The starting design was a 70-residue minibinder modelled against a PDZ domain-containing protein from Ovalentaria.

Target sequence: MERRGRAGLQPAGAGEGGGWVLVEARLQGGAPWGFTVQGGLEHGQPLIISKVEEGGKADSVERPLLAGDEIIIINGVELSGYRQEAIALIKGSFKTLQLTVRRFLSTYFSCHLVKSGENSSFL

Starting binder: DKEDRKIISDQFSIFIAFLLNGMSVEDALEVLREGMSPKVYRKFVRMIRRMSPSQLNKKIEIFEKNQIRF

Predicted starting complex, target first:
Amino acid sequence: MERRGRAGLQPAGAGEGGGWVLVEARLQGGAPWGFTVQGGLEHGQPLIISKVEEGGKADSVERPLLAGDEIIIINGVELSGYRQEAIALIKGSFKTLQLTVRRFLSTYFSCHLVKSGENSSFL
Amino acid sequence: DKEDRKIISDQFSIFIAFLLNGMSVEDALEVLREGMSPKVYRKFVRMIRRMSPSQLNKKIEIFEKNQIRF
């Protein structure tokens, strides 16, 4: 397949040409931050953003969090993948919370499907 | 094959997160295509297609129940 990256798409990581990007979200104002987390290495799973509250802090910044994002850095601390580590770092944040997440490029495009009115009750 | 199962398991978590947020099964599968080789993706799709709507809803309910809110 003869595919090259699109303009504005930047794979992160050492030389990896995958279909994902890193996104840094900077939240202000203190908890509640307006997102939920699921998974973690305690469960053999990636630690991911499971829901972003519409109109909440995580939704209202220049670069919002999206469901499906994998959390890799919190406040400059690269996670081992454990859920308890993430909880401690997030709860230890008072006025600001900085997250770096890994996002599939198709999730970026699906932002329009989830936020721009494709709102169906699953089931 | 062991690596395939790990990838499928990780992608399933993301897939369920998409469904929880109102994405259709078809749209969620399309988003996840680029995160898997064609071989692994075929296995993933086959697994999803074998699940009934009731089974998927149960997975979503369990996933939602075990979230942590911030």
């Amino acid at each position: 397949m003869e595919r090259r990256g699109r303009a504005g798409l930047q794979p992160a990581g050492a030389g990896e040409g995958g279909g994902w990007v890193l996104v840094e979200a900077r939240l202000q104002g203190g908890a509640p931050w307006g997102f939920t987390v699921q998974g973690g290495l305690e469960h053999g799973q990636p630690l991911i953003i499971s829901k972003v509250e519409e109109g909440g802090k995580a939704d209202s910044v220049e670069r919002p969090l999206l469901a499906g994002d994998e959390i890799i850095i919190i406040n400059g601390v690269e996670l081992s993948g454990y859920r308890q580590e993430a909880i401690a770092l997030i709860k230890g944040s008072f006025k600001t919370l900085q997250l770096t997440v890994r996002r599939f490029l198709s999730t970026y495009f699906s932002c329009h499907l989830v936020k721009s009115g494709e709102n169906s009750s699953f089931l | 094959d062991k690596e395939d199962r790990k990838i499928i398991s990780d992608q399933f978590s993301i897939f369920i997160a998409f469904l929880l947020n109102g994405m259709s099964v078809e749209d969620a599968l399309e988003v996840l295509r680029e995160g898997m080789s064609p071989k692994v993706y075929r296995k993933f799709v086959r697994m999803i297609r074998r699940m009934s709507p009731s089974q998927l809803n149960k997975k979503i309910e369990i996933f939602e129940k075990n979230q942590i809110r911030f």

The binder's C-terminal strand paired with the target's backbone, placing Ile68 against target Arg83 and Ile87, and Phe70 among target Phe35, Val37, Ile87, Ile90 and Lys91. Its first two helices covered a second surface, including target Pro46, Ile48, Gly68 and Phe104. All structures and binding effects described here were computed, and none was tested experimentally.

## Variant 1: N66L, I68V

With N66L and I68V introduced, predicted affinity fell sharply. Binder Leu66 kept the backbone hydrogen bond to target Arg83 and reached His43. In the binder's strand, Val68 still paired with target Val37 but lost the packing against Arg83 and Ile87, and the pose shifted. Valine, one carbon smaller, may have underfilled that site.

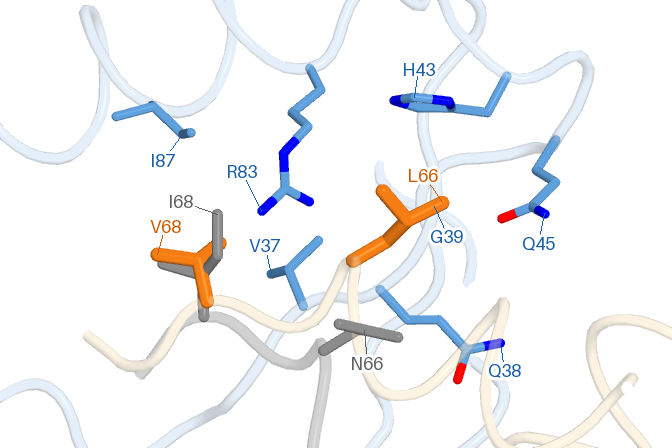
I68V and N66L, with old side chains in gray, new ones in orange and target residues, including Val37, His43, Arg83 and Ile87, in blue. Here and below, any dashes link polar atoms that lie close in one sampled model; the description keeps to bonds found in a majority of the models.

## Variant 2: F18N, G22S

As a result of F18N and G22S, much of the predicted affinity was lost. Phe18 in the binder's first helix had rested on target Gly68 and Thr107, whereas the small, polar asparagine only grazed Ala67. Binder loop position 22 made no lasting contact either way, so removing the ring seemed the likelier cause.

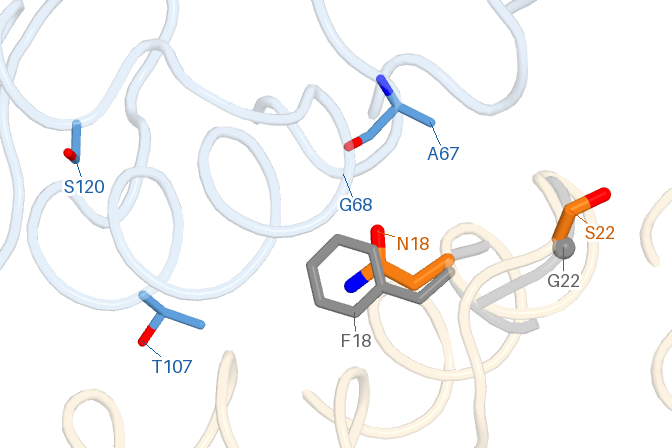
F18N and G22S with target Ala67, Gly68 and Thr107.

## Variant 3: S13V, A17L

For the S13V and A17L variant, the modelled interface bound far worse. On the first helix, binder Val13 traded target Pro46 for Gln45 and Ile48, while binder Leu17 pressed on target Ser50. The binder shifted, losing contacts elsewhere with target Ile48, Phe104 and Ser106, which suggested little room for the added bulk.

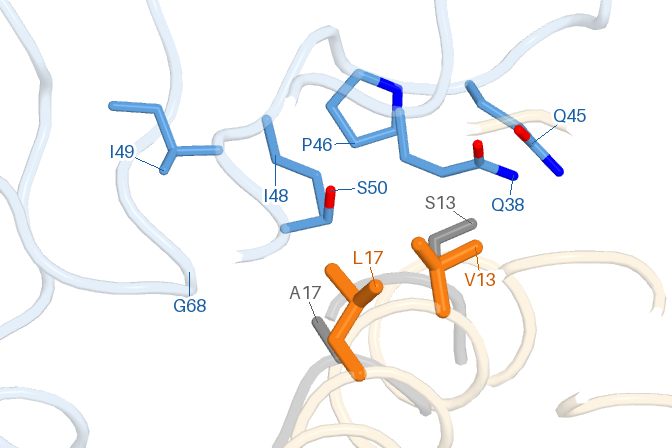
A17L and S13V with target Gln45, Pro46, Ile48 and Ser50.

## Variant 4: D10E, L20Q, L56V

Compared with the parent sequence, still the starting design, D10E, L20Q and L56V gave worse predicted binding. Binder Glu10 stayed on target Pro46, and binder Gln20 gained a hydrogen bond to the backbone of target Ser50, which lost its packing with binder Gln67. Position 56, in the binder's fourth helix, had no stable target contact. These small changes did not explain the decline.

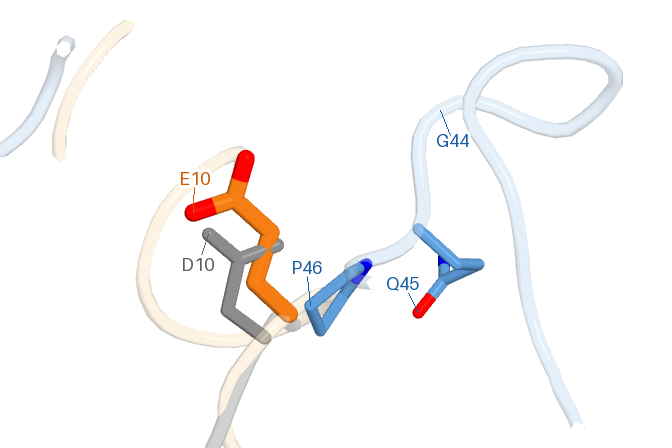
D10E with target Gly44, Gln45 and Pro46.

## Variant 5: V25F, E34M

V25F and E34M, both in the second helix, amounted to a downgrade in predicted binding. Binder Met34 still lay against target Ser106 but lost glutamate's hydrogen bonds to Leu105 and Ser106, and binder Ser13 left target Pro46. Binder Phe25 stayed off the interface, although its bulk could have disturbed the fold.

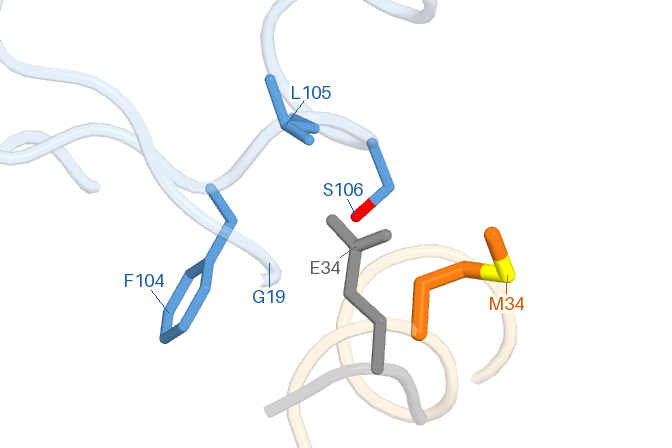
E34M with target Leu105 and Ser106.

## Variant 6: E34G, N57D

For E34G with N57D, the prediction was binding about unchanged from the parent sequence, which was retained. Binder Gly34 merely brushed target Gly17 to Gly19, and binder position 57 remained out of contact. The glutamate's hydrogen bonds therefore looked dispensable, making their loss a doubtful explanation for the preceding variant.

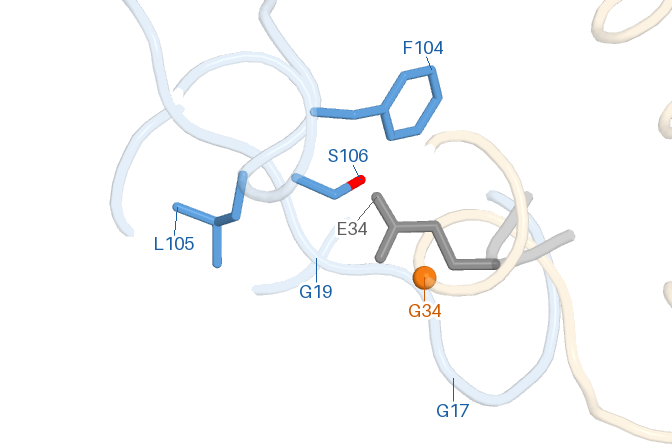
E34G with target Gly17, Gly19, Leu105 and Ser106.

## Variant 7: G35A, L56N

With G35A and L56N introduced, computed affinity fell. Ala35 in the binder's second helix settled on target Phe104 and other contacts formed, but binder Ser13 and Phe63 lost target Pro46 and Ile48, respectively. Both variants replacing binder Leu56 fared worse, hinting that this hydrophobic residue supported the fold without touching the target.

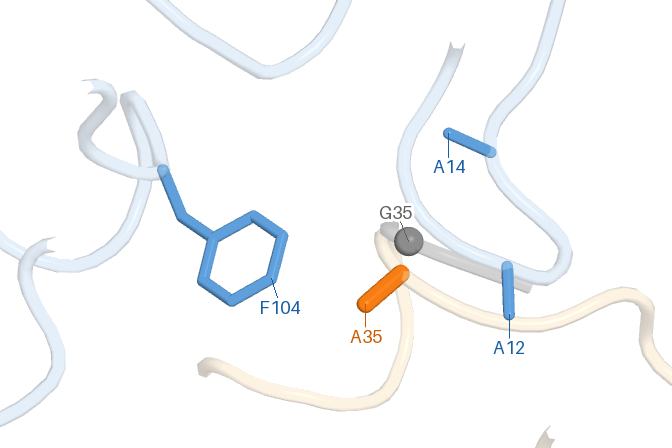
G35A with target Ala12, Ala14 and Phe104.

## Variant 8: L20Y, V40T

As a result of L20Y and V40T, predicted affinity was gained, and both entered the parent sequence. Leu20 on the binder's first helix had scarcely reached target Lys51, while tyrosine lay against it, as aromatic rings often do along lysine's hydrocarbon chain. Binder Glu34 also gained a backbone hydrogen bond with target Gly18. Binder Thr40 made no persistent contact, so tyrosine was the more plausible contributor, though it was never tried alone.

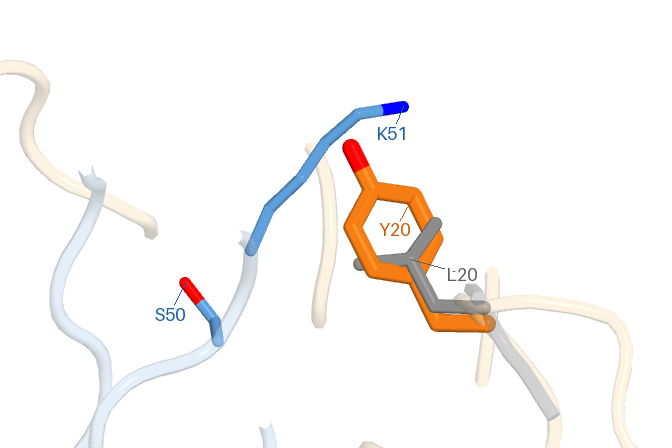
L20Y with target Ser50 and Lys51.

## Variant 9: S24K, V31S, F63Y

For the S24K, V31S and F63Y variant, the interface was predicted to bind far worse. Binder Ser31 lost valine's packing on target Ser106 and Thr107, and binder Lys24 hardly reached the target. Tyr63 in the binder's fourth helix lost target Ile48 and a backbone hydrogen bond to Gln38. Reduced nonpolar contact at position 31 was one possible cause.

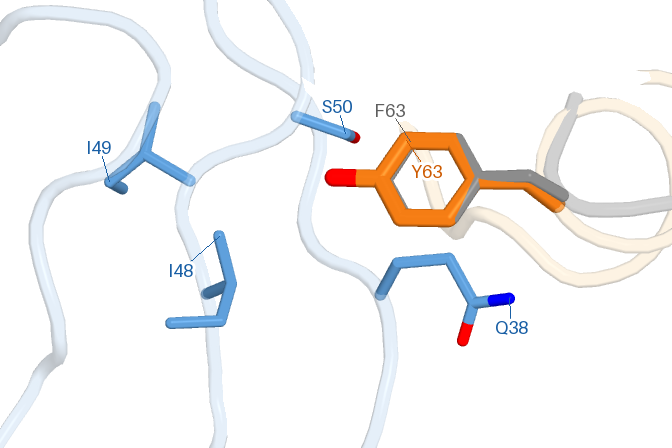
F63Y with target Gln38, Ile48 and Ser50.

## Variant 10: I14R, F70K

Against the parent sequence, I14R with F70K was computed to be far worse. The binder could not be placed reliably, so its new contacts were unknown. Binder Ile14 had sat loosely by target Ile48 and Phe104, and binder Phe70 had filled a largely hydrophobic pocket. Either site would probably accommodate a positive charge poorly.

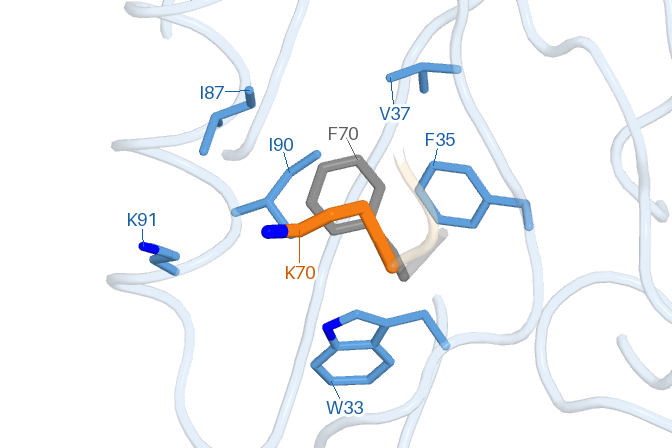
F70K with target Phe35, Val37, Ile87, Ile90 and Lys91.

## Variant 11: I60A, I68Y

I60A with I68Y was a step down in expected binding. Binder Tyr68 kept the strand pairing and target Ile87, left Arg83 and hydrogen-bonded to Lys91, which lost its contact with binder Phe70. The larger ring may have competed with the terminal residue for space, although trimming binder Ile60, outside the interface, could also have mattered.

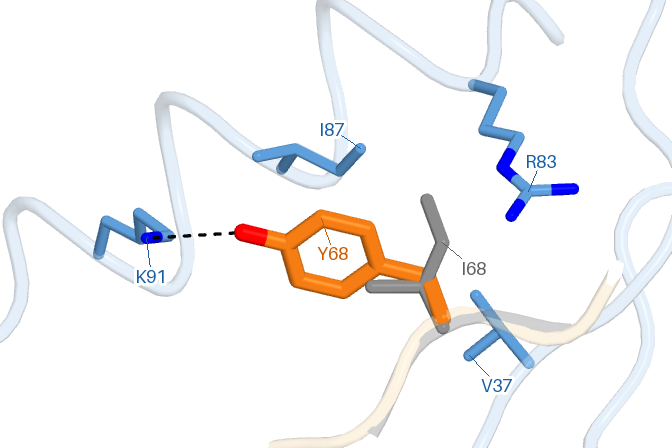
I68Y with target Val37, Arg83, Ile87 and Lys91.

## Variant 12: F18L, N21S

For F18L with N21S, the prediction was greatly weakened binding, and no dependable pose emerged. In the parent sequence, binder Phe18 had touched target Thr107, while binder Asn21 had hydrogen-bonded to the backbone of target Ser50 and leaned on Ala67. Shrinking both may have unseated this end of the first helix.

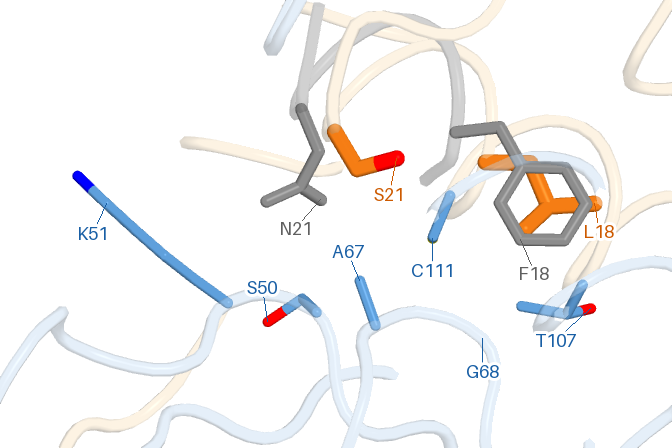
N21S and F18L with target Ser50, Ala67, Gly68 and Thr107.

## Variant 13: Q11N, V31I, E34D

With Q11N, V31I and E34D introduced, predicted affinity rose, and all three were carried forward. Binder Ile31 reached target Phe104 as well as Ser106 and Thr107, binder Asp34 hydrogen-bonded to target Ser106, and binder Asn11 drew back from Phe104. Binder Ile14 and Phe18 also closed onto target Gly68. Better nonpolar coverage at position 31 would fit both this gain and the loss with serine, though neither replacement was isolated.

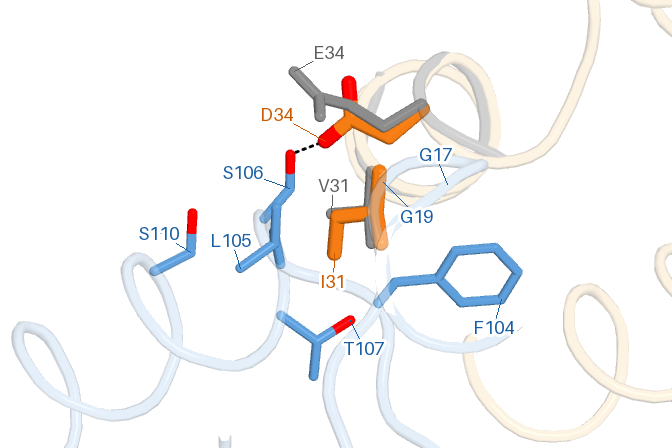
V31I and E34D with target Phe104, Ser106 and Thr107.

## Variant 14: I14F, F63L

As a result of I14F and F63L, further predicted affinity was gained, and both joined the parent sequence. Binder Ile14 had contacted target Gly68 and Phe104; the broader phenylalanine added Trp20, Pro46, Ile48 and Glu70, plausibly filling a mostly nonpolar hollow. Binder Phe18 also reached target Phe104. Binder Leu63 gave up the same contacts that Tyr63 had, so those losses alone were unlikely to explain variant 9.

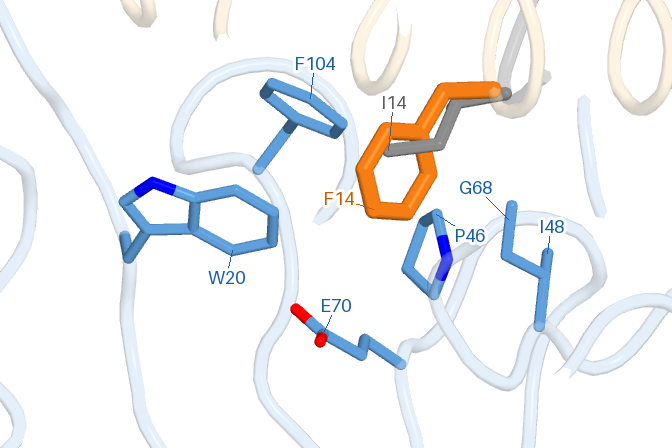
I14F with target Trp20, Pro46, Ile48, Gly68, Glu70 and Phe104.

## Variant 15: I31V, D34G, F70L

For the I31V, D34G and F70L variant, the modelled interface bound about as well, and the parent sequence stayed. Binder Val31 held target Phe104 and Ser106, while binder Gly34 lost the hydrogen bond to Ser106. Binder Leu70 preserved the backbone pairing and every pocket contact except target Ile87, suggesting that a large aliphatic side chain could stand in for the ring.

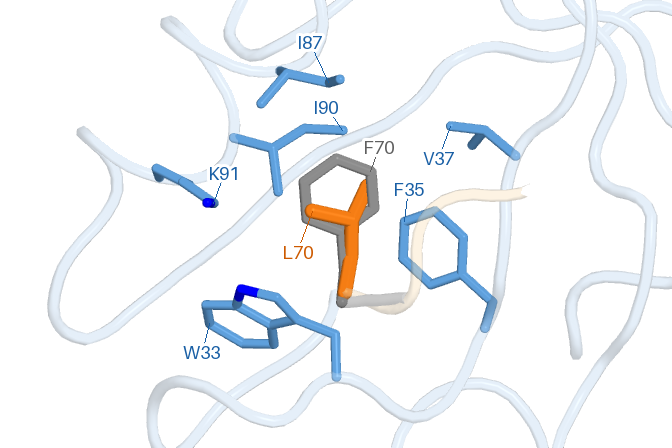
F70L with target Phe35, Val37, Ile87, Ile90 and Lys91.

## Variant 16: D10F, F14Y, N21Q

Relative to the parent sequence, D10F, F14Y and N21Q gave far worse predicted binding. Binder Phe10 added target Gln45, and binder Tyr14 hydrogen-bonded to target Glu70 but lost Trp20. The longer binder Gln21 missed the backbone of target Ser50, and binder Phe18 came off target Phe104. The new contacts apparently did not compensate for a poorer fit of the first helix.

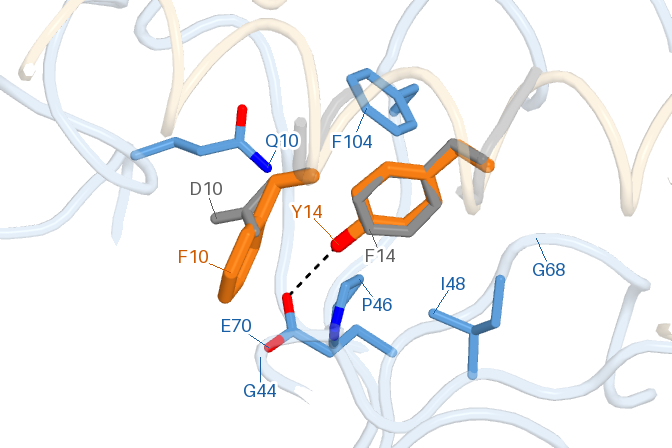
F14Y and D10F with target Pro46, Ile48, Glu70 and Phe104.

## The resulting design

Variant 14 was the best overall, with a confidently modelled interface and far better predicted binding than the start. It carried Q11N, I14F, L20Y, V31I, E34D, V40T and F63L.

Final binder: DKEDRKIISDNFSFFIAFLYNGMSVEDALEILRDGMSPKTYRKFVRMIRRMSPSQLNKKIEILEKNQIRF

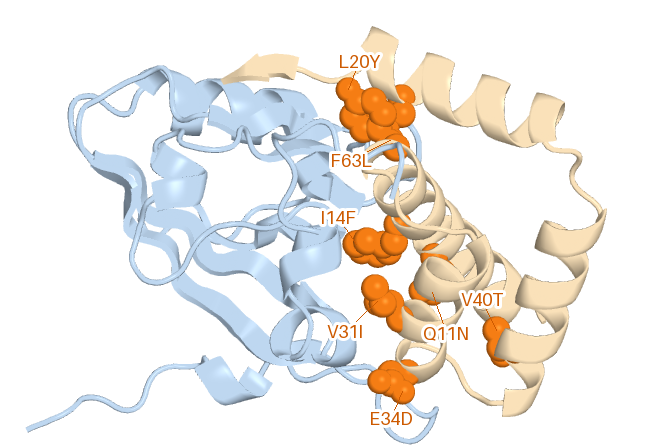
The final complex, with the target in pale blue, the binder in pale orange and side chains that differ from the start as orange spheres.

Because replacements always came in groups, the preferences at single positions remained inferences. The predictions favored a binder whose terminal strand paired with target Trp33 to Phe35 and Val37, with isoleucine at 68 against target Ile87 and phenylalanine or leucine at 70 in the hydrophobic pocket. Binder Gln67, hydrogen-bonded to target Thr36 and Ser50, and binder Arg69, in a salt bridge with target Glu53, were never varied.

On the binder's helices, the predictions favored phenylalanine at 14 and 18 over target Gly68 and Phe104, tyrosine at 20 beside target Lys51, asparagine at 21 for the backbone of target Ser50, and isoleucine or valine at 31. Binder position 34 tolerated glycine, and 63 accepted leucine. The predictions argued against positive charge at binder positions 14 and 70, tyrosine at 14, extra bulk at 13 and 17, small polar residues at 18 and 31, resizing 21 or 68, and replacing Leu56.